The target is the tellurite resistance protein TerB.

Target sequence: MAVLNQMKLLISLAQIDGKVAEREQYYILNIGRANGFYPDEITPLFDQRHELIVPENLTNDQKFNYIFSLVQLMKIDERMYKEEMMFCSQIAIKLGYDQQVMFDLLLQVKVGNMSESEMTELKNKTDKYLSTQA

Starting minibinder: NRHLVRRAKELAEEILEKLNQIRDISPGDEEAKQLIFPALVDGYYLYFDVKKIYKEGGDSEESEKELKEIIKDLKKIKKEVKKILEEKRREQ

The two are predicted to dock like this:
């Protein structure tokens, strides 16, 4: 359920400039495969419009998976639109993050592989934007 | 032109830092959030353009001119954000 919603959000982000590009499809398919989805379950989703649902009961790890994947997708083809940033920021706010989180992530996320220690540090920084659970 | 890319990144980081300071002194201020969100988007978009221009044109004179114009726009955003921060500090 959480991963299916995540993939639908990623598809909606990719659709902002029209159709889901091949590199974006590959990225989304890899997420699905890592979570037990077969490509033929995911491929039909690329041509559909999806209702934007952000689950309310996500763990902080799941919230980070959502916003990190959104940022990685925006950086995949090195074409970035303001509408994409606005979309991602709206999702981040619905997840409970301050709106600045996407800007910080866009500055920090590398093109290419990030080490496990870099990912842990990034998650710790990102979690600080969760405003509510003092 | 590498120094211009570095300068643009520094400006974007300064903008983010000031916006975080506004958040910290104005918690729950929805009007402040609506004022700063366009600055976040514009600031990063301009920085993204800097990276793209340098990647494509390198040290060319045409790229240098474009980079300097974007630097000027980033400085405008920083100045606007600084004014908002100063106003919020006076209100507190």
């Amino acid at each position: 359920m959480a991963v299916l919603n995540q993939m639908k959000l990623l598809i909606s982000l990719a659709q902002i400039d029209g159709k889901v590009a091949e590199r974006e499809q590959y990225y989304i398919l890899n997420i699905g495969r890592a979570n037990g989805f077969y490509p033929d379950e995911i491929t039909p989703l690329f041509d559909q419009r999806h209702e934007l649902i952000v689950p309310e009961n996500l763990t902080n790890d799941q919230k980070f998976n959502y916003i990190f994947s959104l940022v990685q997708l925006m950086k995949i083809d090195e074409r970035m639109y303001k509408e994409e940033m606005m979309f991602c920021s709206q999702i981040a706010i619905k997840l409970g993050y301050d709106q600045q989180v996407m800007f910080d992530l866009l500055l920090q996320v590398k093109v290419g592989n990030m080490s496990e220690s870099e990912m842990t540090e990034l998650k710790n920084k990102t979690d600080k934007y969760l405003s509510t659970q003092a | 032109n590498r120094h211009l890319v570095r300068r643009a990144k520094e400006l974007a980081e300064e903008i983010l830092e000031k916006l975080n300071q506004i958040r910290d002194i104005s918690p729950g201020d929805e009007e402040a959030k609506q004022l700063i969100f366009p600055a976040l988007v514009d600031g990063y978009y301009l920085y993204f353009d800097v990276k793209k221009i340098y990647k494509e044109g390198g040290d060319s004179e045409e790229s240098e001119k474009e980079l300097k114009e974007i630097i000027k726009d980033l400085k405008k955003i920083k100045k606007e954000v600084k004014k908002i921060l100063e106003e919020k500090r006076r209100e507190q």

All structures and effects on binding here are a prediction model's best guesses, not measurements.

The first step is E13H, in the binder's first helix, where Glu13 grazes the target's Leu107. For binding TerB, this swap presumably makes the binder inferior to the starting design, which remains the incumbent. The variant cannot be placed on the target with confidence, and so light a contact hardly explains why.

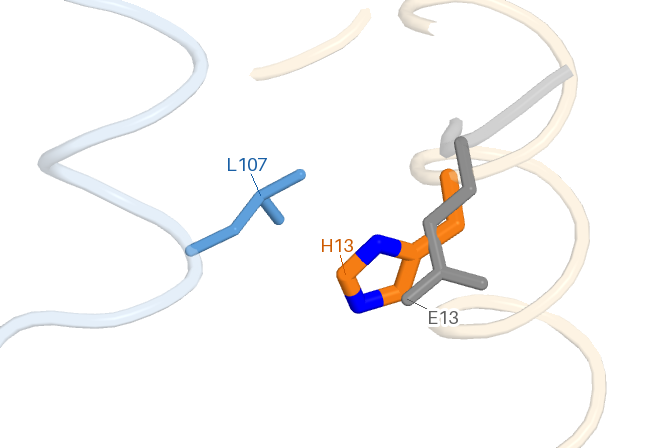
E13H beside Leu107, with the old side chain in gray, the new one in orange and the target in blue. These views use one predicted model apiece and draw its polar contacts as dashes; the text goes by what most predictions agree on, which may be fewer bonds.

K52Y changes Lys52, a second-helix residue with no lasting target contact. This form is predicted to perform far better than the incumbent and replaces it. Tyr52 lies against the target's Arg79, which also gains a salt bridge to the binder's Asp49. A neutral ring may suit this arginine better than another positive charge, at least in this background.

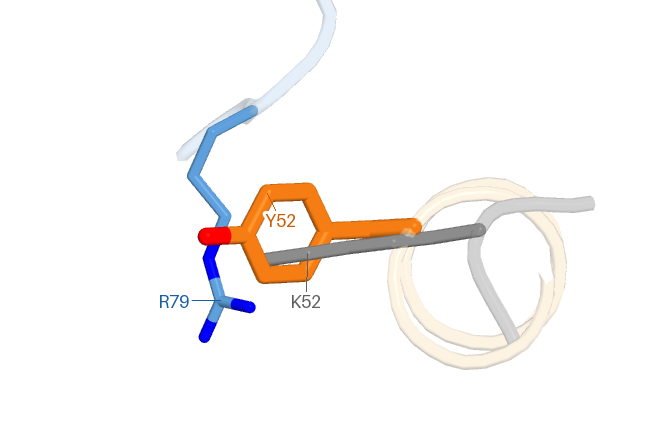
K52Y beside the target's Arg79.

Mid-helix, L40F replaces a leucine resting on the target's Gln100 and Phe103. Given this swap, the binder will likely bind far worse. The new ring keeps Phe103 but not Gln100, while the binder's Phe37, Val41 and Tyr44 all lose Phe103, suggesting that the bulk crowds them off it.

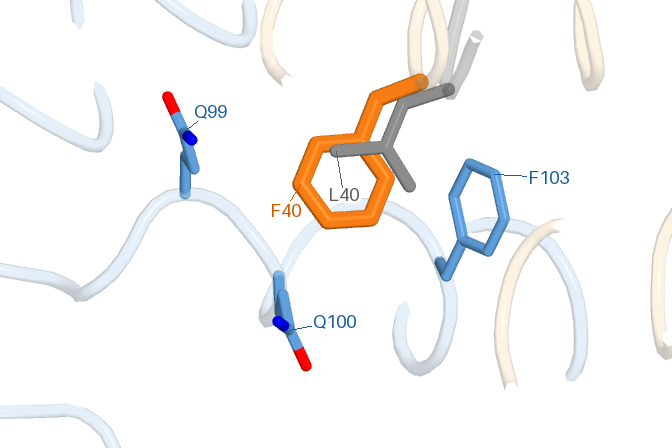
L40F with the target's Gln99, Gln100 and Phe103.

K33T alters Lys33, early in the second helix, which has a backbone hydrogen bond with the target's Gln99. Here the expectation is looser binding than the incumbent's. Thr33 only brushes Gln99; perhaps its β-branched side chain, less comfortable in a helix, shifts the backbone.

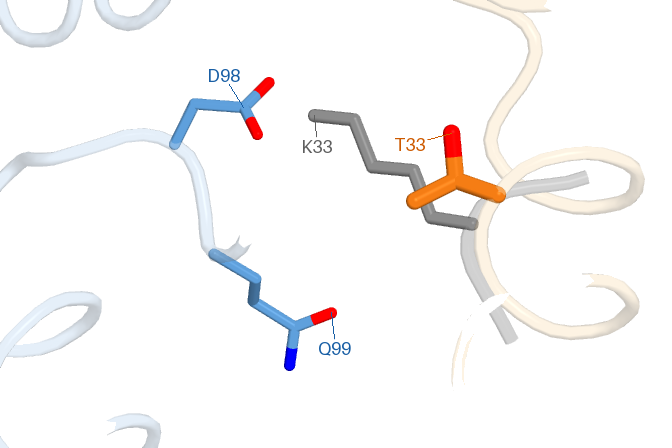
K33T near the target's Asp98 and Gln99.

F48W enlarges a second-helix ring that contacts the target's Met80 and Leu106. The computed change in binding is a decrease. Trp48 keeps those partners and adds Lys75 and Met85, but the binder's Phe37 loses the target's Phe103, and its Glu56 approaches the target's like-charged Glu78. The extra reach may cost fit elsewhere.

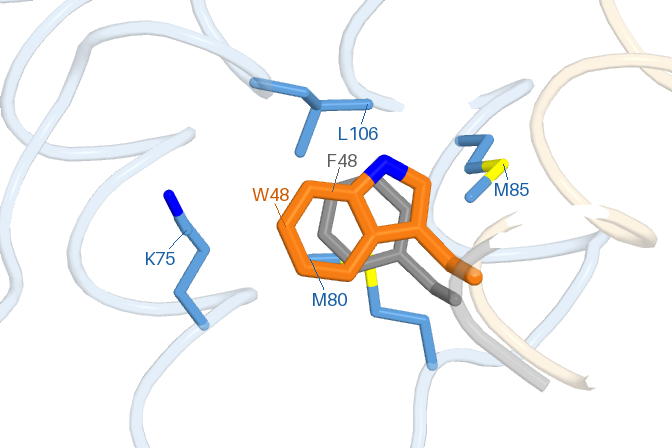
F48W among the target's Lys75, Met80, Met85 and Leu106.

In the first helix, L16I reshapes a leucine touching the target's Gln100 and Asp104. In binding terms, this presumably leaves the binder on par with the incumbent, so Leu16 stays. Ile16 has no steady partner, but gains elsewhere may compensate: the binder's Val41 meets the target's Met86, and its Tyr44 hydrogen-bonds to Gln100.

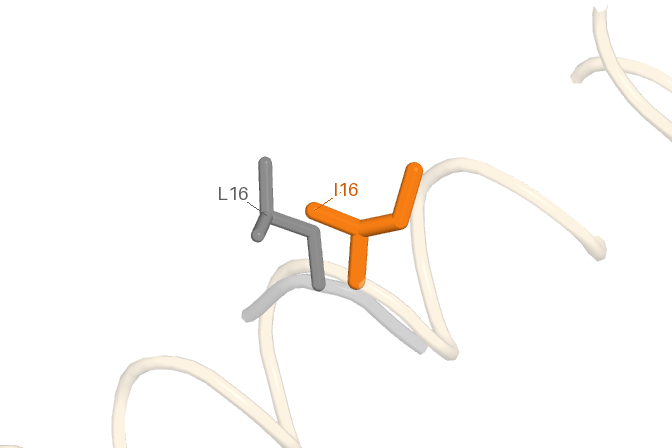
L16I, with the old binder laid onto the new pose and no target residue near enough to draw.

F48I returns to the binder's ring beside the target's Met80 and Leu106, making the side chain aliphatic. As modelled, this form performs far worse than the incumbent. No reliable placement emerges, so there are no contacts to read. Taken with tryptophan, it suggests a site suited to a flat ring of phenylalanine's size.

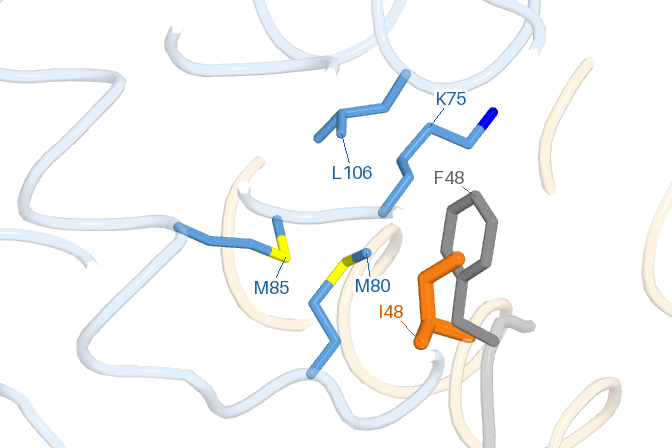
F48I with the target's Lys75, Met80, Met85 and Leu106.

Y44F removes the hydroxyl from the binder's Tyr44, which sits against the target's Met85, Phe103 and Leu107. With it, the binder will likely bind far better, and this becomes the incumbent. Phe44 keeps those partners and adds Leu106, while the binder's Leu16 now reaches Phe103. The patch is greasy, and burying a polar hydroxyl there probably carries a cost.

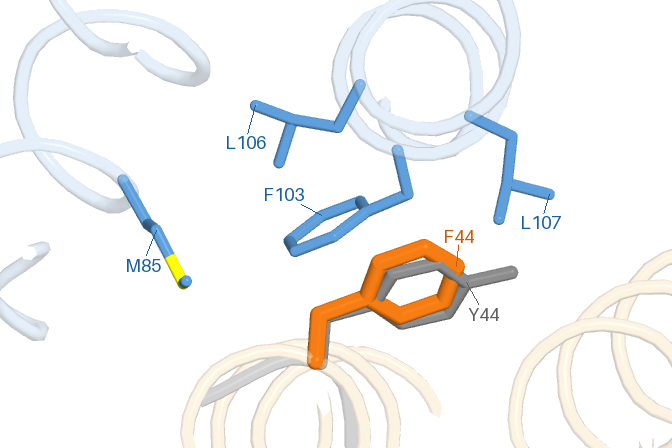
Y44F among the target's Met85, Phe103, Leu106 and Leu107.

L19A trims a first-helix leucine whose link to the target is a backbone hydrogen bond with Gln100. The prediction is tighter binding, and the swap is carried forward. The bond survives, and the binder's Asn20, Lys33 and Tyr45 settle against the target's Gln100, Gln99 and Met85, respectively. A smaller side chain may let the helices seat more closely.

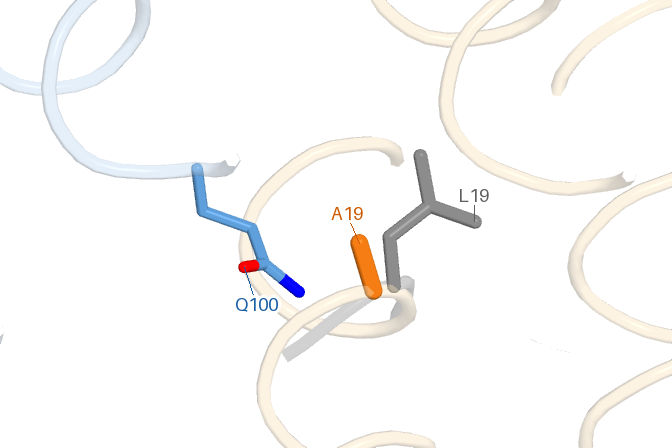
L19A beside the target's Gln100.

I36V shortens a second-helix isoleucine that just skims the target's Gln99. Computed binding is essentially unchanged, and the incumbent stands. Val36 skims the same residue, so the missing carbon apparently contributes little.

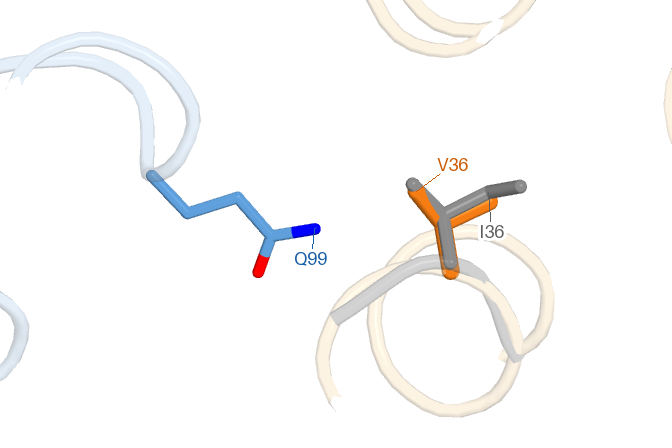
I36V near the target's Gln99.

N20H replaces a first-helix asparagine that touches the target's Gln100 and hydrogen-bonds to its Tyr129. For binding, this presumably puts the variant level with the incumbent, and it is not kept. His20 contacts and hydrogen-bonds to both, but the binder's Leu16 loses Gln100 and its Lys33 loses the target's Gln99, which may cancel the gain.

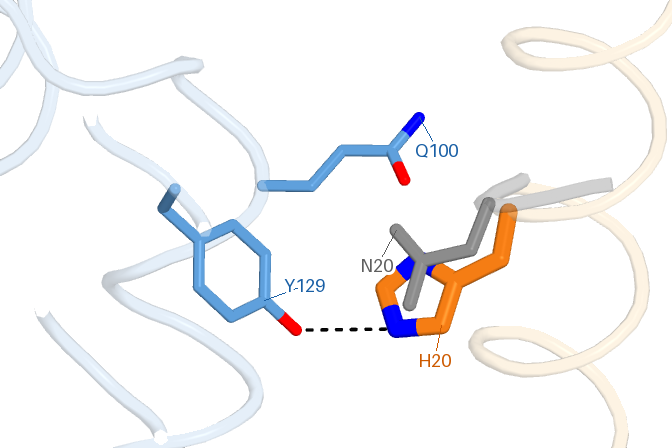
N20H with the target's Gln100 and Tyr129.

Y52K restores lysine where the binder's tyrosine now rests against the target's Glu78 and Arg79. This form is predicted to perform about as well as the incumbent, which keeps Tyr52. Lys52 puts a like charge near Arg79, and the salt bridge from the binder's Asp49 disappears. The contacts do not explain why this costs so little; possibly Phe44 and Ala19 have made this end less critical.

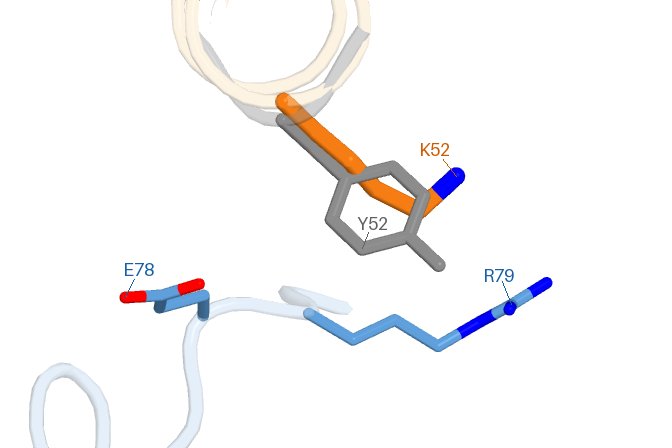
Y52K beside the target's Glu78 and Arg79.

The next step, N20A, removes the binder's amide next to the target's Gln100 and Tyr129. So changed, the binder will likely bind no differently, and Asn20 stays. Ala20 loses Tyr129 but has a backbone hydrogen bond with Gln100, and the binder's Arg23 also bonds to that glutamine. This polar edge seems able to rearrange.

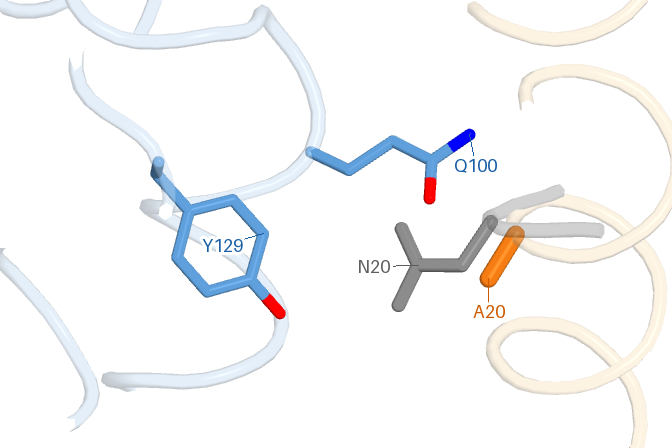
N20A with the target's Gln100 and Tyr129.

F37D puts a carboxylate in place of a second-helix ring touching the target's Met86, Ser89, Gln99 and Phe103. The expected result is looser binding than the incumbent's. Asp37 manages only a hydrogen bond to Gln99, and the binder's Ala19, Asn20 and Lys33 lose their hydrogen bonds to the target. A short, charged side chain probably cannot cover this largely nonpolar surface.

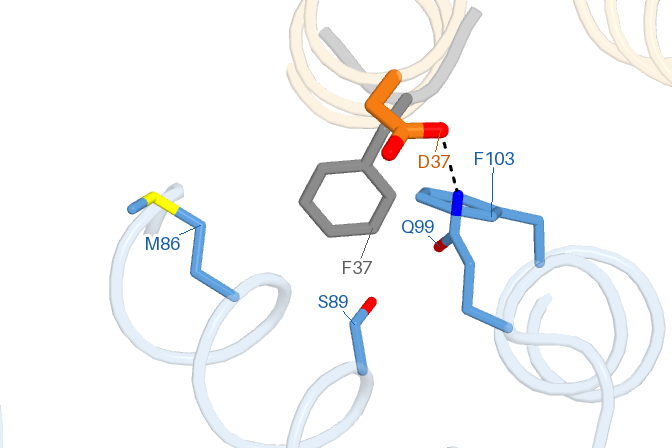
F37D among the target's Met86, Ser89, Gln99 and Phe103.

R23K exchanges a first-helix arginine that leans on the target's Asp98 and forms a salt bridge with it. There is no real change in computed binding, and Arg23 is retained. Lysine makes the same contacts, so either positive side chain seems to serve.

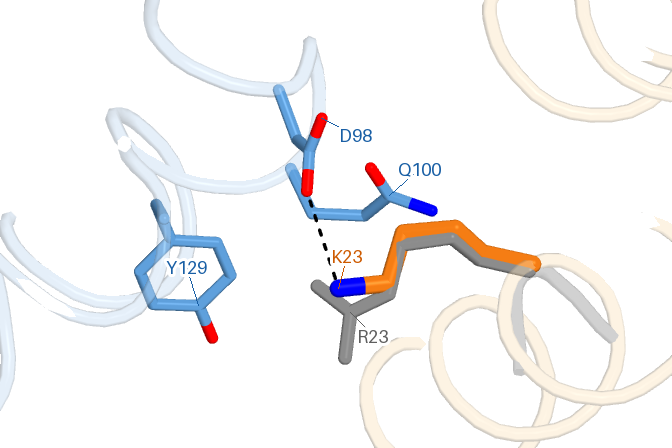
R23K with the target's Asp98, Gln100 and Tyr129.

I36M puts a longer, flexible side chain where the binder's Ile36 lightly meets the target's Gln99. As to binding, this presumably leaves the design equal to the incumbent, which stays. Met36 gains nothing beyond the same glancing contact, consistent with a peripheral position.

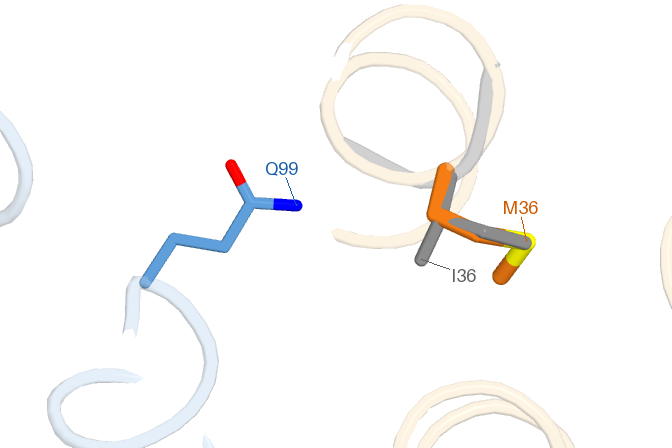
I36M near the target's Gln99.

L40A cuts back the binder's leucine over the target's Gln100 and Phe103. This form is modelled to perform far worse than the incumbent. Ala40 reaches only Phe103, the binder's Leu16 loses the target's Asp104, and its Ala19 and Asn20 lose their respective hydrogen bonds to the target's Gln100 and Tyr129. Alanine appears to underfill a space that phenylalanine overfills.

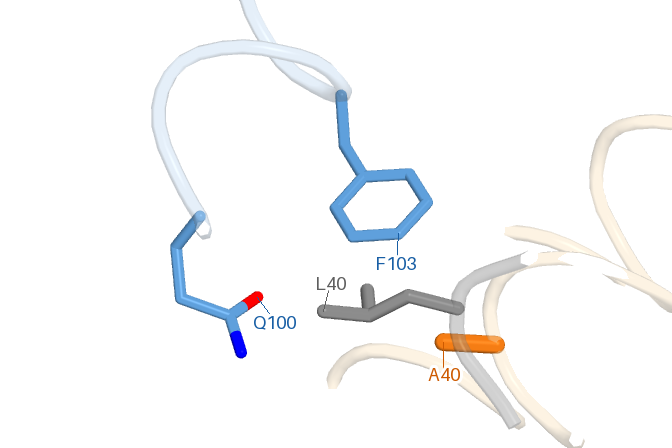
L40A with the target's Gln100 and Phe103.

The best design overall carries L19A, Y44F and K52Y. Its interface is modelled with confidence, and it is predicted to bind far better than the start.

Final sequence: NRHLVRRAKELAEEILEKANQIRDISPGDEEAKQLIFPALVDGFYLYFDVKYIYKEGGDSEESEKELKEIIKDLKKIKKEVKKILEEKRREQ

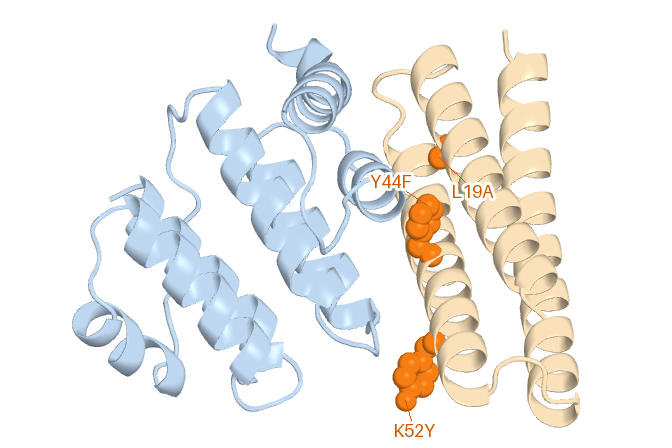
The final complex, with the target pale blue, the binder pale orange and the side chains that differ from the start as orange spheres.

Against TerB, the predictions favor a second helix that lays well-sized nonpolar side chains across the target's Met80, Met85, Met86, Phe103, Leu106 and Leu107. On the binder, that means phenylalanine at 37, 44 and 48, and leucine at 40. They disfavor aspartate at 37, a hydroxyl at 44, phenylalanine or alanine at 40, and tryptophan or isoleucine at 48, even when a replacement touches more of the target.

Around that core, the predictions favor a small alanine at binder position 19, glutamate over histidine at 13, and lysine over threonine at 33. The best model also pairs charges: the binder's Arg23, Asp42 and Asp49 with the target's Asp98, Lys82 and Arg79. Tyrosine at 52 greatly helps predicted binding in the starting background but looks dispensable once Phe44 and Ala19 are present. Binder positions 16, 20, 23 and 36 tolerate the swaps tried and appear to offer the most freedom.